A nanobody against viridiflorene synthase

The target is viridiflorene synthase, a terpene-forming enzyme from Sesamum, and the chain shown may be a single domain of it.

Target sequence: MAAATNVTDTLPNYVRPPITNYSPSMWGDAFTSFSFDDKVQEKYAESIQELKHQVRSMLMTEGSTTIEKLILVDTIERLGVGYHFEQEIEDQLREIFRFQSEDKELQDNYDLFTTALQFRVLRQHRYSVSCYVFNKFKGADGKFEETLTSDVKGLLSLYEAANVRIHGEDILEDAVGFTADHLKRMVQQLEPPLQYQVKRALEQPLHRGVARVEARHYISVYGWTDHKMKYF

Starting nanobody sequence: QVQLQESGGGLVQAGGSLRLSCAASGTISSLNIMGWYRQAPGKEREFVATIASGGSTAYADSVKGRFTISRDNAKNTVYLQMNSLKPEDTAVYYCAVIDFAYLGPTYWGQGTQVTVSS

Predicted structure:
């Protein structure tokens, strides 16, 4: 049992000093205003319009790798603003799903992080990706390889992917246990912001939270909020 | 970890020109937005110009036609050419990078002072 860790007590979110010269991201404020407050949207309307154009362009950029597009889509969805880019996201994910089926050599070369992110993002958009894509990370004994435990971002990605499992997917049930166990043991040694993301993921898995609450937590991890400028 | 270093600020007479530079050290994903924001004393930080890694640019209405943003992707450096400067352009200019890397934050520079005398 991991009760003795008291992870939140050793590195509290609220006492972490802000990074020098950090201020609330204009990007984060723009996305939050899209979601919640017409008055904030009016204040940032010029910037929001241009940010929307720039994000749309990035989604459609030809030179981008699959992993770069997946990260962009994941970020947009976590911020709760994916509805602004529904067609562009659908176009990119349809293509990614098609290549996932067609290019076995590329898929076999993906690391844990990429495999898990692709699985989760596609599943969240209702594409039927097989959970057996994770078989390559299991050893001959049928268990996830212990060498994976040195890859914290891969473990976190797998943990998040396993939380979108459907009933009866034993490999993902095993993944939840494997990743949660190892993440709990190492979280106190992690540096921010990764430490906070791991703590948050263990306490409230992504698929269980409401989009509004998750976007607020995502912004606070990847940005800095000024109490004078808070609007939530 | 990404660090931003601005340069090129200074004192200039109205009608003059300055060129700001901001170099990013460290690893930035190929999908990012770099830009400039400014803050005059007693005022909120405001948008000036941004440029996406693919080249798409955006400008605040107050600077369109006078300022030009550009970038050198090989050097991870963004530039702001400021022409026809007005006293109202006096501010601390901050470089920013929105990096679309997994778990990546928005990065801010320490700022460079631009002062336009009448």

The site is mostly helical, with nonpolar and charged side chains close together. At the start, binder F100 in CDR3 lies against target W27, M58, L72 and T75. Binder L31 and I33 in CDR1 also meet target M58, while binder T50 and S56 in CDR2 hydrogen-bond to target Q54. Numbering is sequential along each chain and follows no antibody scheme.

All structures and outcomes here are computed, and none is a laboratory measurement. Each candidate is made from, and compared with, the best design so far, called the reference. Replacements are always in the binder.

1. With Y59H and T106R, predicted binding is looser than that of the reference. Binder Y59 in CDR2 only grazes target E46, but T106 in CDR3 hydrogen-bonds to target S25, an arrangement that a long, charged arginine may not reproduce. The candidate has no reliable pose to confirm this, and the starting design stays.

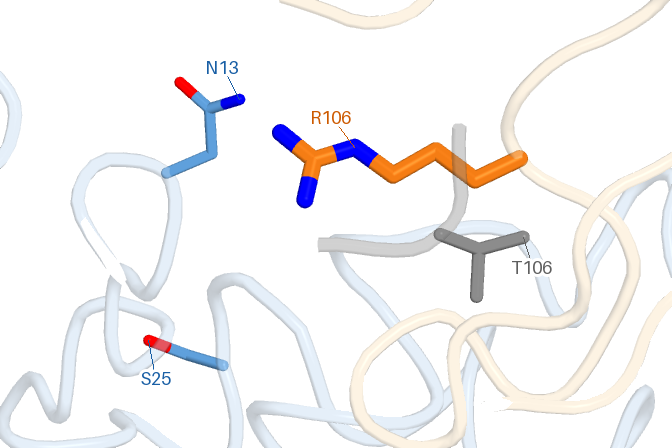
Replacement T106R beside target N13 and S25, with the old side chain gray, the new one orange and target residues blue. Each close-up shows one of several predicted models, with close polar atoms joined by dashes; some don't hold up in repeat predictions, and the text doesn't count them.

2. The modelled interface after A52I and P105T is far more stable. In CDR2, isoleucine reaches target Q54, S57 and M58, where alanine only brushed Q54, so it plausibly fills vacant space. In CDR3, threonine gives up proline's contacts with target Y22 and Y222. The pose shifts, bringing binder L31 onto target I71 and taking binder Y102 off target F113 and E160. Either replacement could drive the gain, and both are carried forward.

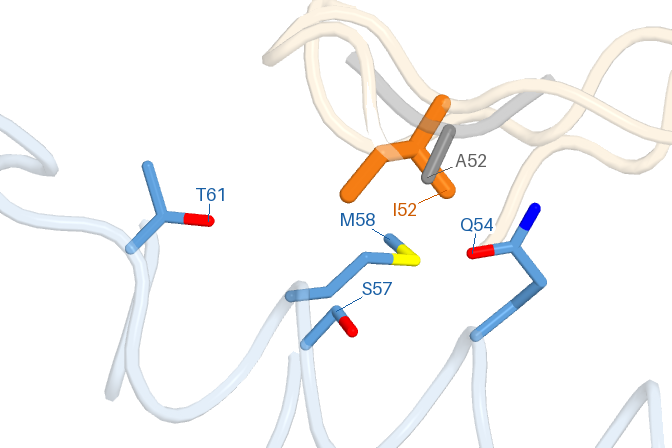
Replacement A52I with target Q54, S57, M58 and T61.

3. Edited by N32Y, A58S and L103F, the binder is expected to bind more strongly. The new CDR2 serine hydrogen-bonds to target E50. In CDR3, F103 keeps leucine's contacts with target P17 and R78 and exchanges L79 for P18 and Y218, a surface that may suit a flat ring. Binder position 32 remains at the margin of target M58. All three replacements enter the reference.

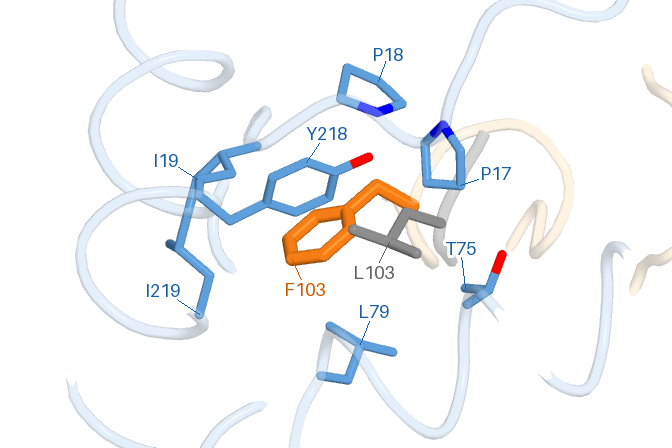
Replacement L103F among target P17, P18, L79 and Y218.

4. The candidate with T50G, I98K and T106V is predicted to be much looser and is discarded. Glycine removes the hydroxyl through which binder T50 bonds to target Q54, and lysine brings a charge near nonpolar target W27 and L51. Either could be costly, whereas binder T106 has little contact to lose in this reference. No dependable pose emerges.

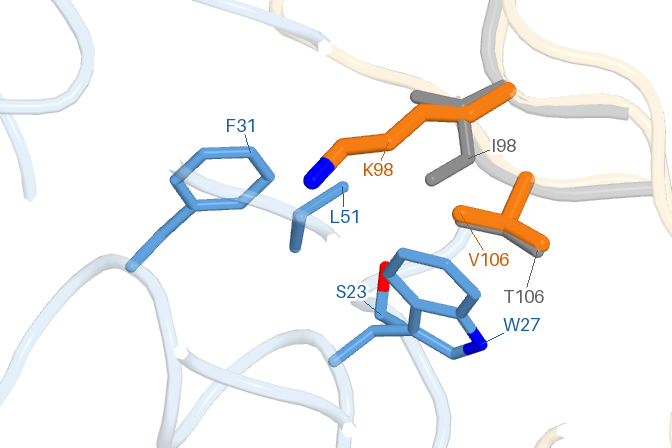
Replacements T106V and I98K laid onto the reference pose, near target S23, W27, F31 and L51.

5. After L31T, Y32A and F100W, the computed interface is far less stable. In the reference, binder L31 rests on target M58, E68 and I71, and binder F100 nestles among target V55, M58, L72 and T75. Threonine may cover too little and tryptophan demand too much room, while binder Y32 is peripheral. The new pose is uncertain, and the reference stands.

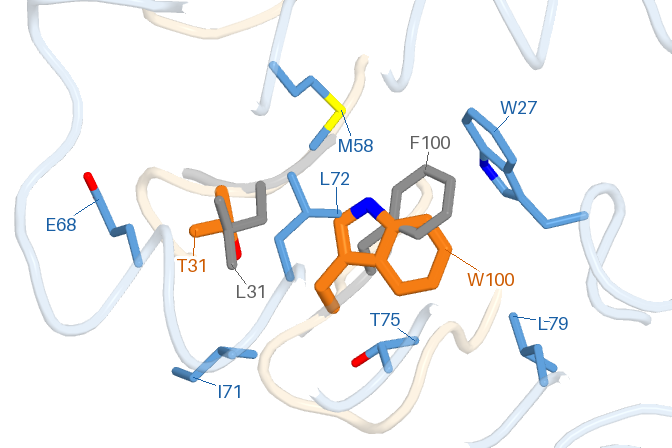
Replacements F100W and L31T with target M58, E68, I71, L72 and T75.

6. If the binder receives L31R, S58A and T105N, it is predicted to bind much less strongly. Arginine could in principle pair with target E68, but it displaces a leucine suited to nonpolar target M58 and I71. Alanine cannot keep serine's bond to target E50, and binder T105 has no lasting contact to lose. The candidate cannot be placed reliably and is dropped.

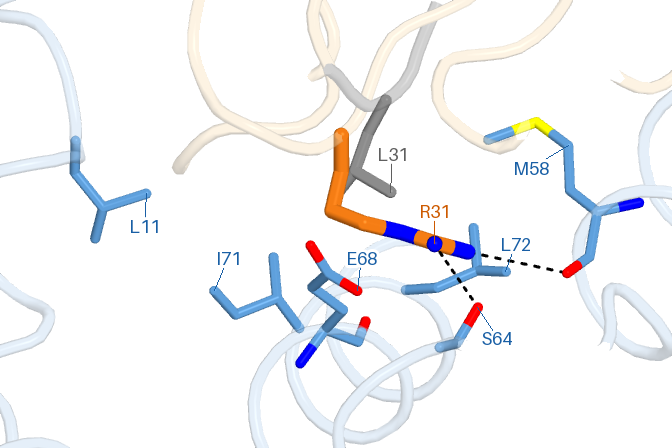
Replacement L31R near target M58, E68, I71 and L72.

7. With S29T, I98L and G104V, modelled binding is far looser. Neither T29 in CDR1 nor L98 in CDR3 holds a contact, and V104 only skims target T75 and L79. The pose shifts, and binder F100 loses target V55 and its backbone hydrogen bond with target T75. Branched valine may disfavor a loop shape that glycine allows. None is kept.

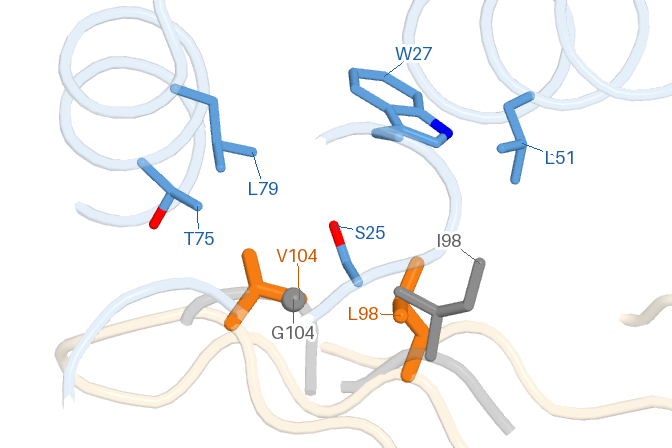
Replacements G104V and I98L with target W27, L51, T75 and L79.

8. The interface after I51L, I52E and F103W is predicted to be more stable. Binder E52 preserves the packing against target Q54, S57 and M58 and adds a hydrogen bond to S57. As the pose shifts, binder W103 leaves target P17 and P18 and spans R78, E160, Q197, R200 and Y218, whose long polar or aromatic side chains plausibly suit a broad indole. Binder position 51 stays marginal. The three replacements pass together into the reference.

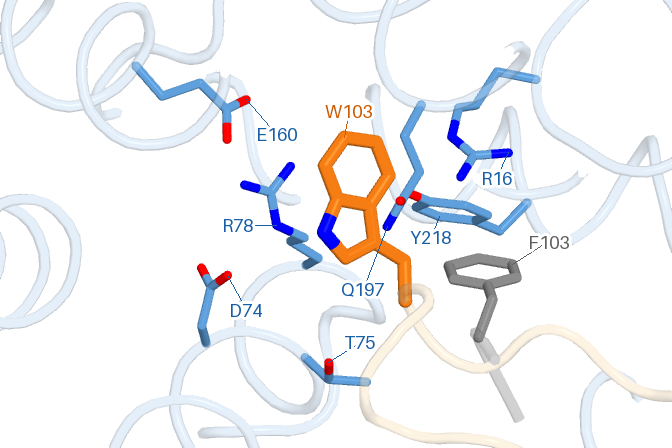
Replacement F103W among target R78, E160, Q197 and Y218.

9. Edited by I33P and F100I, the binder is expected to bind far less strongly. Both original residues touch target M58, and binder I33 also meets target W27 and Q54. Proline may distort the CDR1 backbone, and isoleucine lacks the reach of the phenyl ring. No credible pose separates these explanations, and the reference is unchanged.

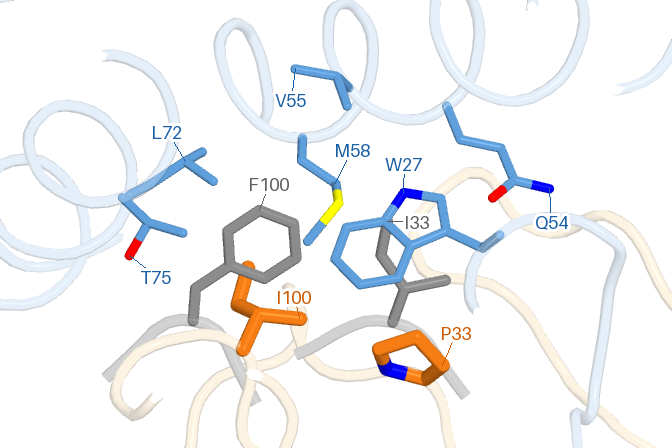
Replacements F100I and I33P with target W27, Q54, V55, M58 and L72.

10. The candidate with T50G, W103F and G104F is computed to be much looser and is set aside. Binder T50 now hydrogen-bonds to target E50 as well as Q54, and glycine has no side chain to offer them. CDR3 meanwhile loses its indole and gains bulk beside target T75. With the pose unresolved, the cost cannot be apportioned.

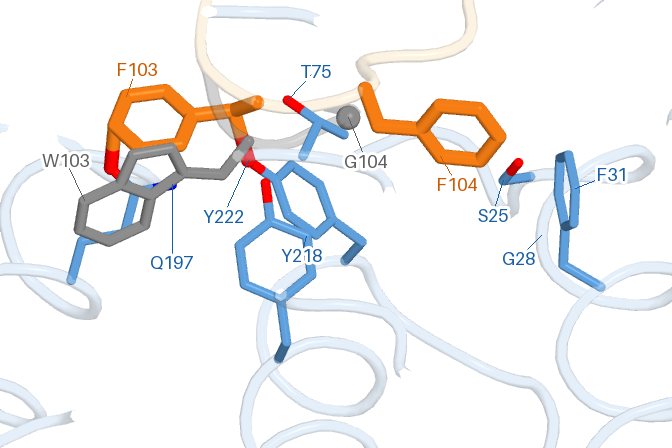
Replacements W103F and G104F near target T75, Q197, Y218 and Y222.

11. After W103F, G104F and T106V, the predicted interface is far less stable. Binder F104 finds new packing on target W27, T75, L79 and Y218, but the pose moves. Binder F103 leaves target R78, E160 and R200, binder V106 trades target S25 for F232, and binder F100 loses target V55 and its backbone bond with T75. The added contacts seem not to repay those displaced, and the reference stays.

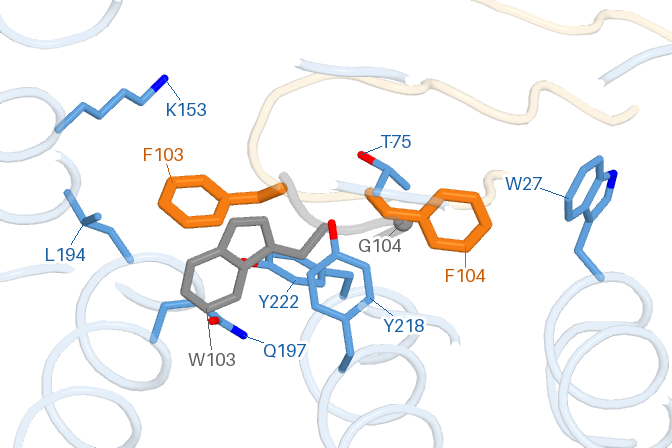
Replacements W103F and G104F with target W27, T75, K153, L194 and Y218.

12. If the binder receives S30G, F100S and W103Y, it is predicted to bind much less strongly. Glycine removes the CDR1 hydroxyl at a position that hydrogen-bonds to target E68. Small, polar serine probably leaves target V55, M58 and L72 poorly covered, and tyrosine offers less ring surface than tryptophan. The candidate has no well-defined pose and goes no further.

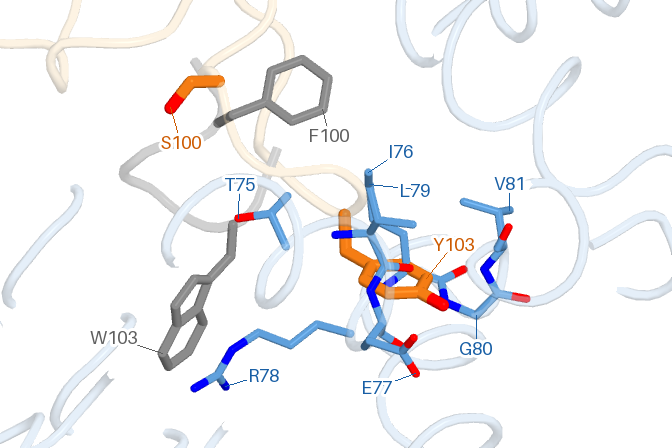
Replacements W103Y and F100S laid onto the reference pose, beside target T75, R78 and L79.

13. With Y32N, I98L and W103L, expected binding is far looser. Binder positions 32 and 98 keep their relations to target M58 and W27, respectively. Binder L103 still meets target R78, Q197 and Y218 but no longer E160 or R200, and binder Y102 loses target Q197. The missing indole is the likeliest cause, though it is not tested alone. The reference holds.

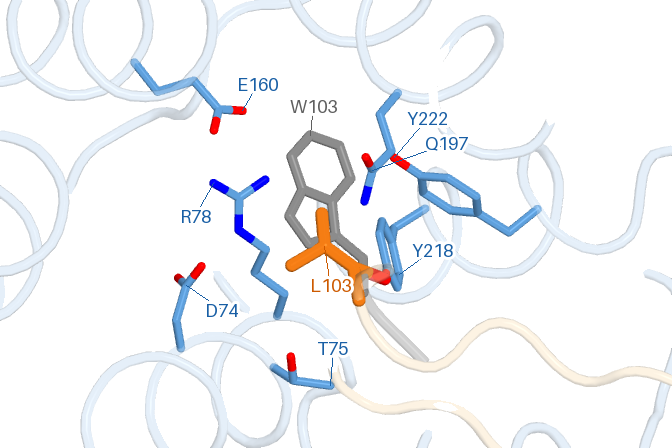
Replacement W103L with target R78, E160, Q197 and Y218.

14. The modelled interface after E52L, A101G and W103L is much less stable. Binder L52 loses target S57, binder L103 retains only target R78 and Q197, and binder position 101 has little contact before or after. In the shifted pose, binder S56 also loses its hydrogen bonds with target Q54, suggesting that both CDR2 and CDR3 suffer. The candidate is discarded.

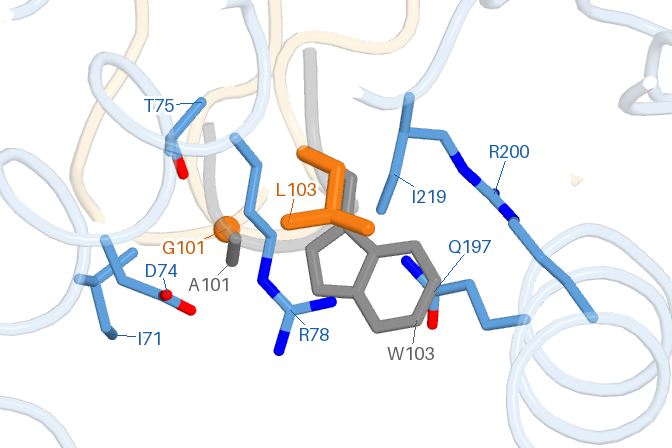
Replacements W103L and A101G near target I71, R78, Q197 and R200.

15. Edited by E52I and T106V, the binder is predicted to bind less strongly. Isoleucine keeps the packing on target Q54, S57 and M58 but cannot make glutamate's hydrogen bond to S57. Valine loses threonine's contact with target S25, and a shift in pose costs binder S56 its backbone bond with target Q54. Either polar side chain may matter, and both stay in the reference.

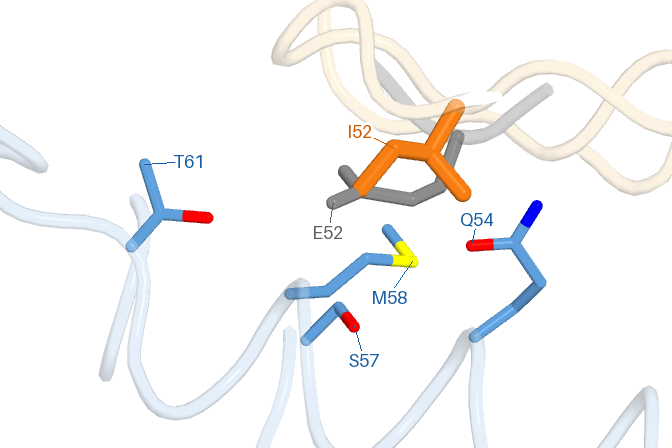
Replacement E52I with target Q54, S57, M58 and T61.

16. The candidate with S58R, W103H and T106L is computed to be about on par with the reference. Binder R58 forms a salt bridge with target E50, and binder L106 moves from target S25 to W224. In the altered pose, binder H103 loses target R78, E160 and R200 but gains Y222 and a backbone hydrogen bond with Y218. Gains and losses plausibly cancel, and the reference is retained.

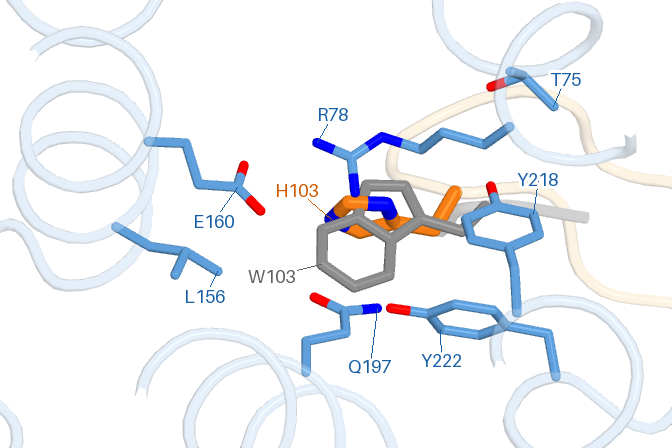
Replacement W103H among target R78, E160, Q197, Y218 and Y222.

17. After T50F, Y102H and G104S, the predicted interface is far less stable. Phenylalanine puts a bulky nonpolar ring where threonine bonds to target E50 and Q54. Histidine may not reproduce tyrosine's packing on target P193 and Q197, and serine may restrict the CDR3 backbone. No trustworthy pose distinguishes these possibilities, and none of the replacements is kept.

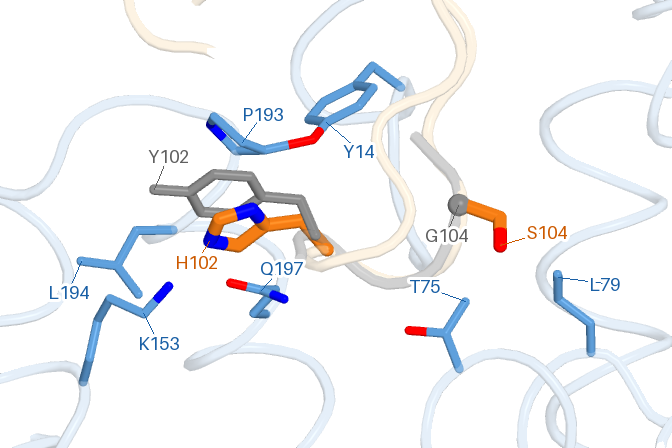
Replacements Y102H and G104S laid onto the reference pose, near target T75, P193, L194 and Q197.

The best design overall is candidate 8, which differs from the start by N32Y, I51L, A52E, A58S, L103W and P105T. Its interface is modelled with confidence, and its predicted binding is far stronger than that of the starting nanobody.

Final sequence: QVQLQESGGGLVQAGGSLRLSCAASGTISSLYIMGWYRQAPGKEREFVATLESGGSTSYADSVKGRFTISRDNAKNTVYLQMNSLKPEDTAVYYCAVIDFAYWGTTYWGQGTQVTVSS

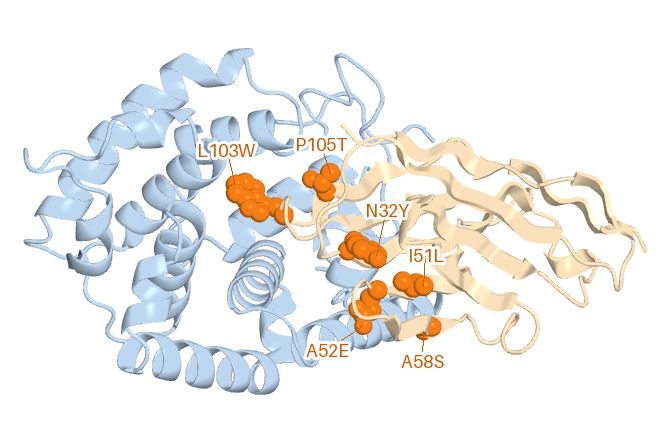
The final complex, with the target pale blue, the binder pale orange and side chains that differ from the start as orange spheres.

The predictions favor a binder that covers the nonpolar surface around target M58 with aliphatic side chains at binder positions 31 and 33 and phenylalanine at 100. Along the target helix bearing E50, Q54 and S57, they favor hydrogen-bonding CDR2 residues: small hydroxyl side chains at 50 and 56, and at 52 one that both packs and bonds, as glutamate does. At binder position 103 they favor tryptophan, spread across target R78, E160, Q197, R200 and Y218, although histidine keeps pace when accompanied by binder R58 and L106.

The predictions disfavor resizing binder F100, making L31 polar or charged, removing the hydroxyl of T50, shrinking W103 to leucine and adding a side chain at G104. Each of these changes comes in combination with others, so the individual preferences remain inferences. Taken together, they favor new contacts that leave the packing of binder F100 and the hydrogen bonds to target Q54 in place.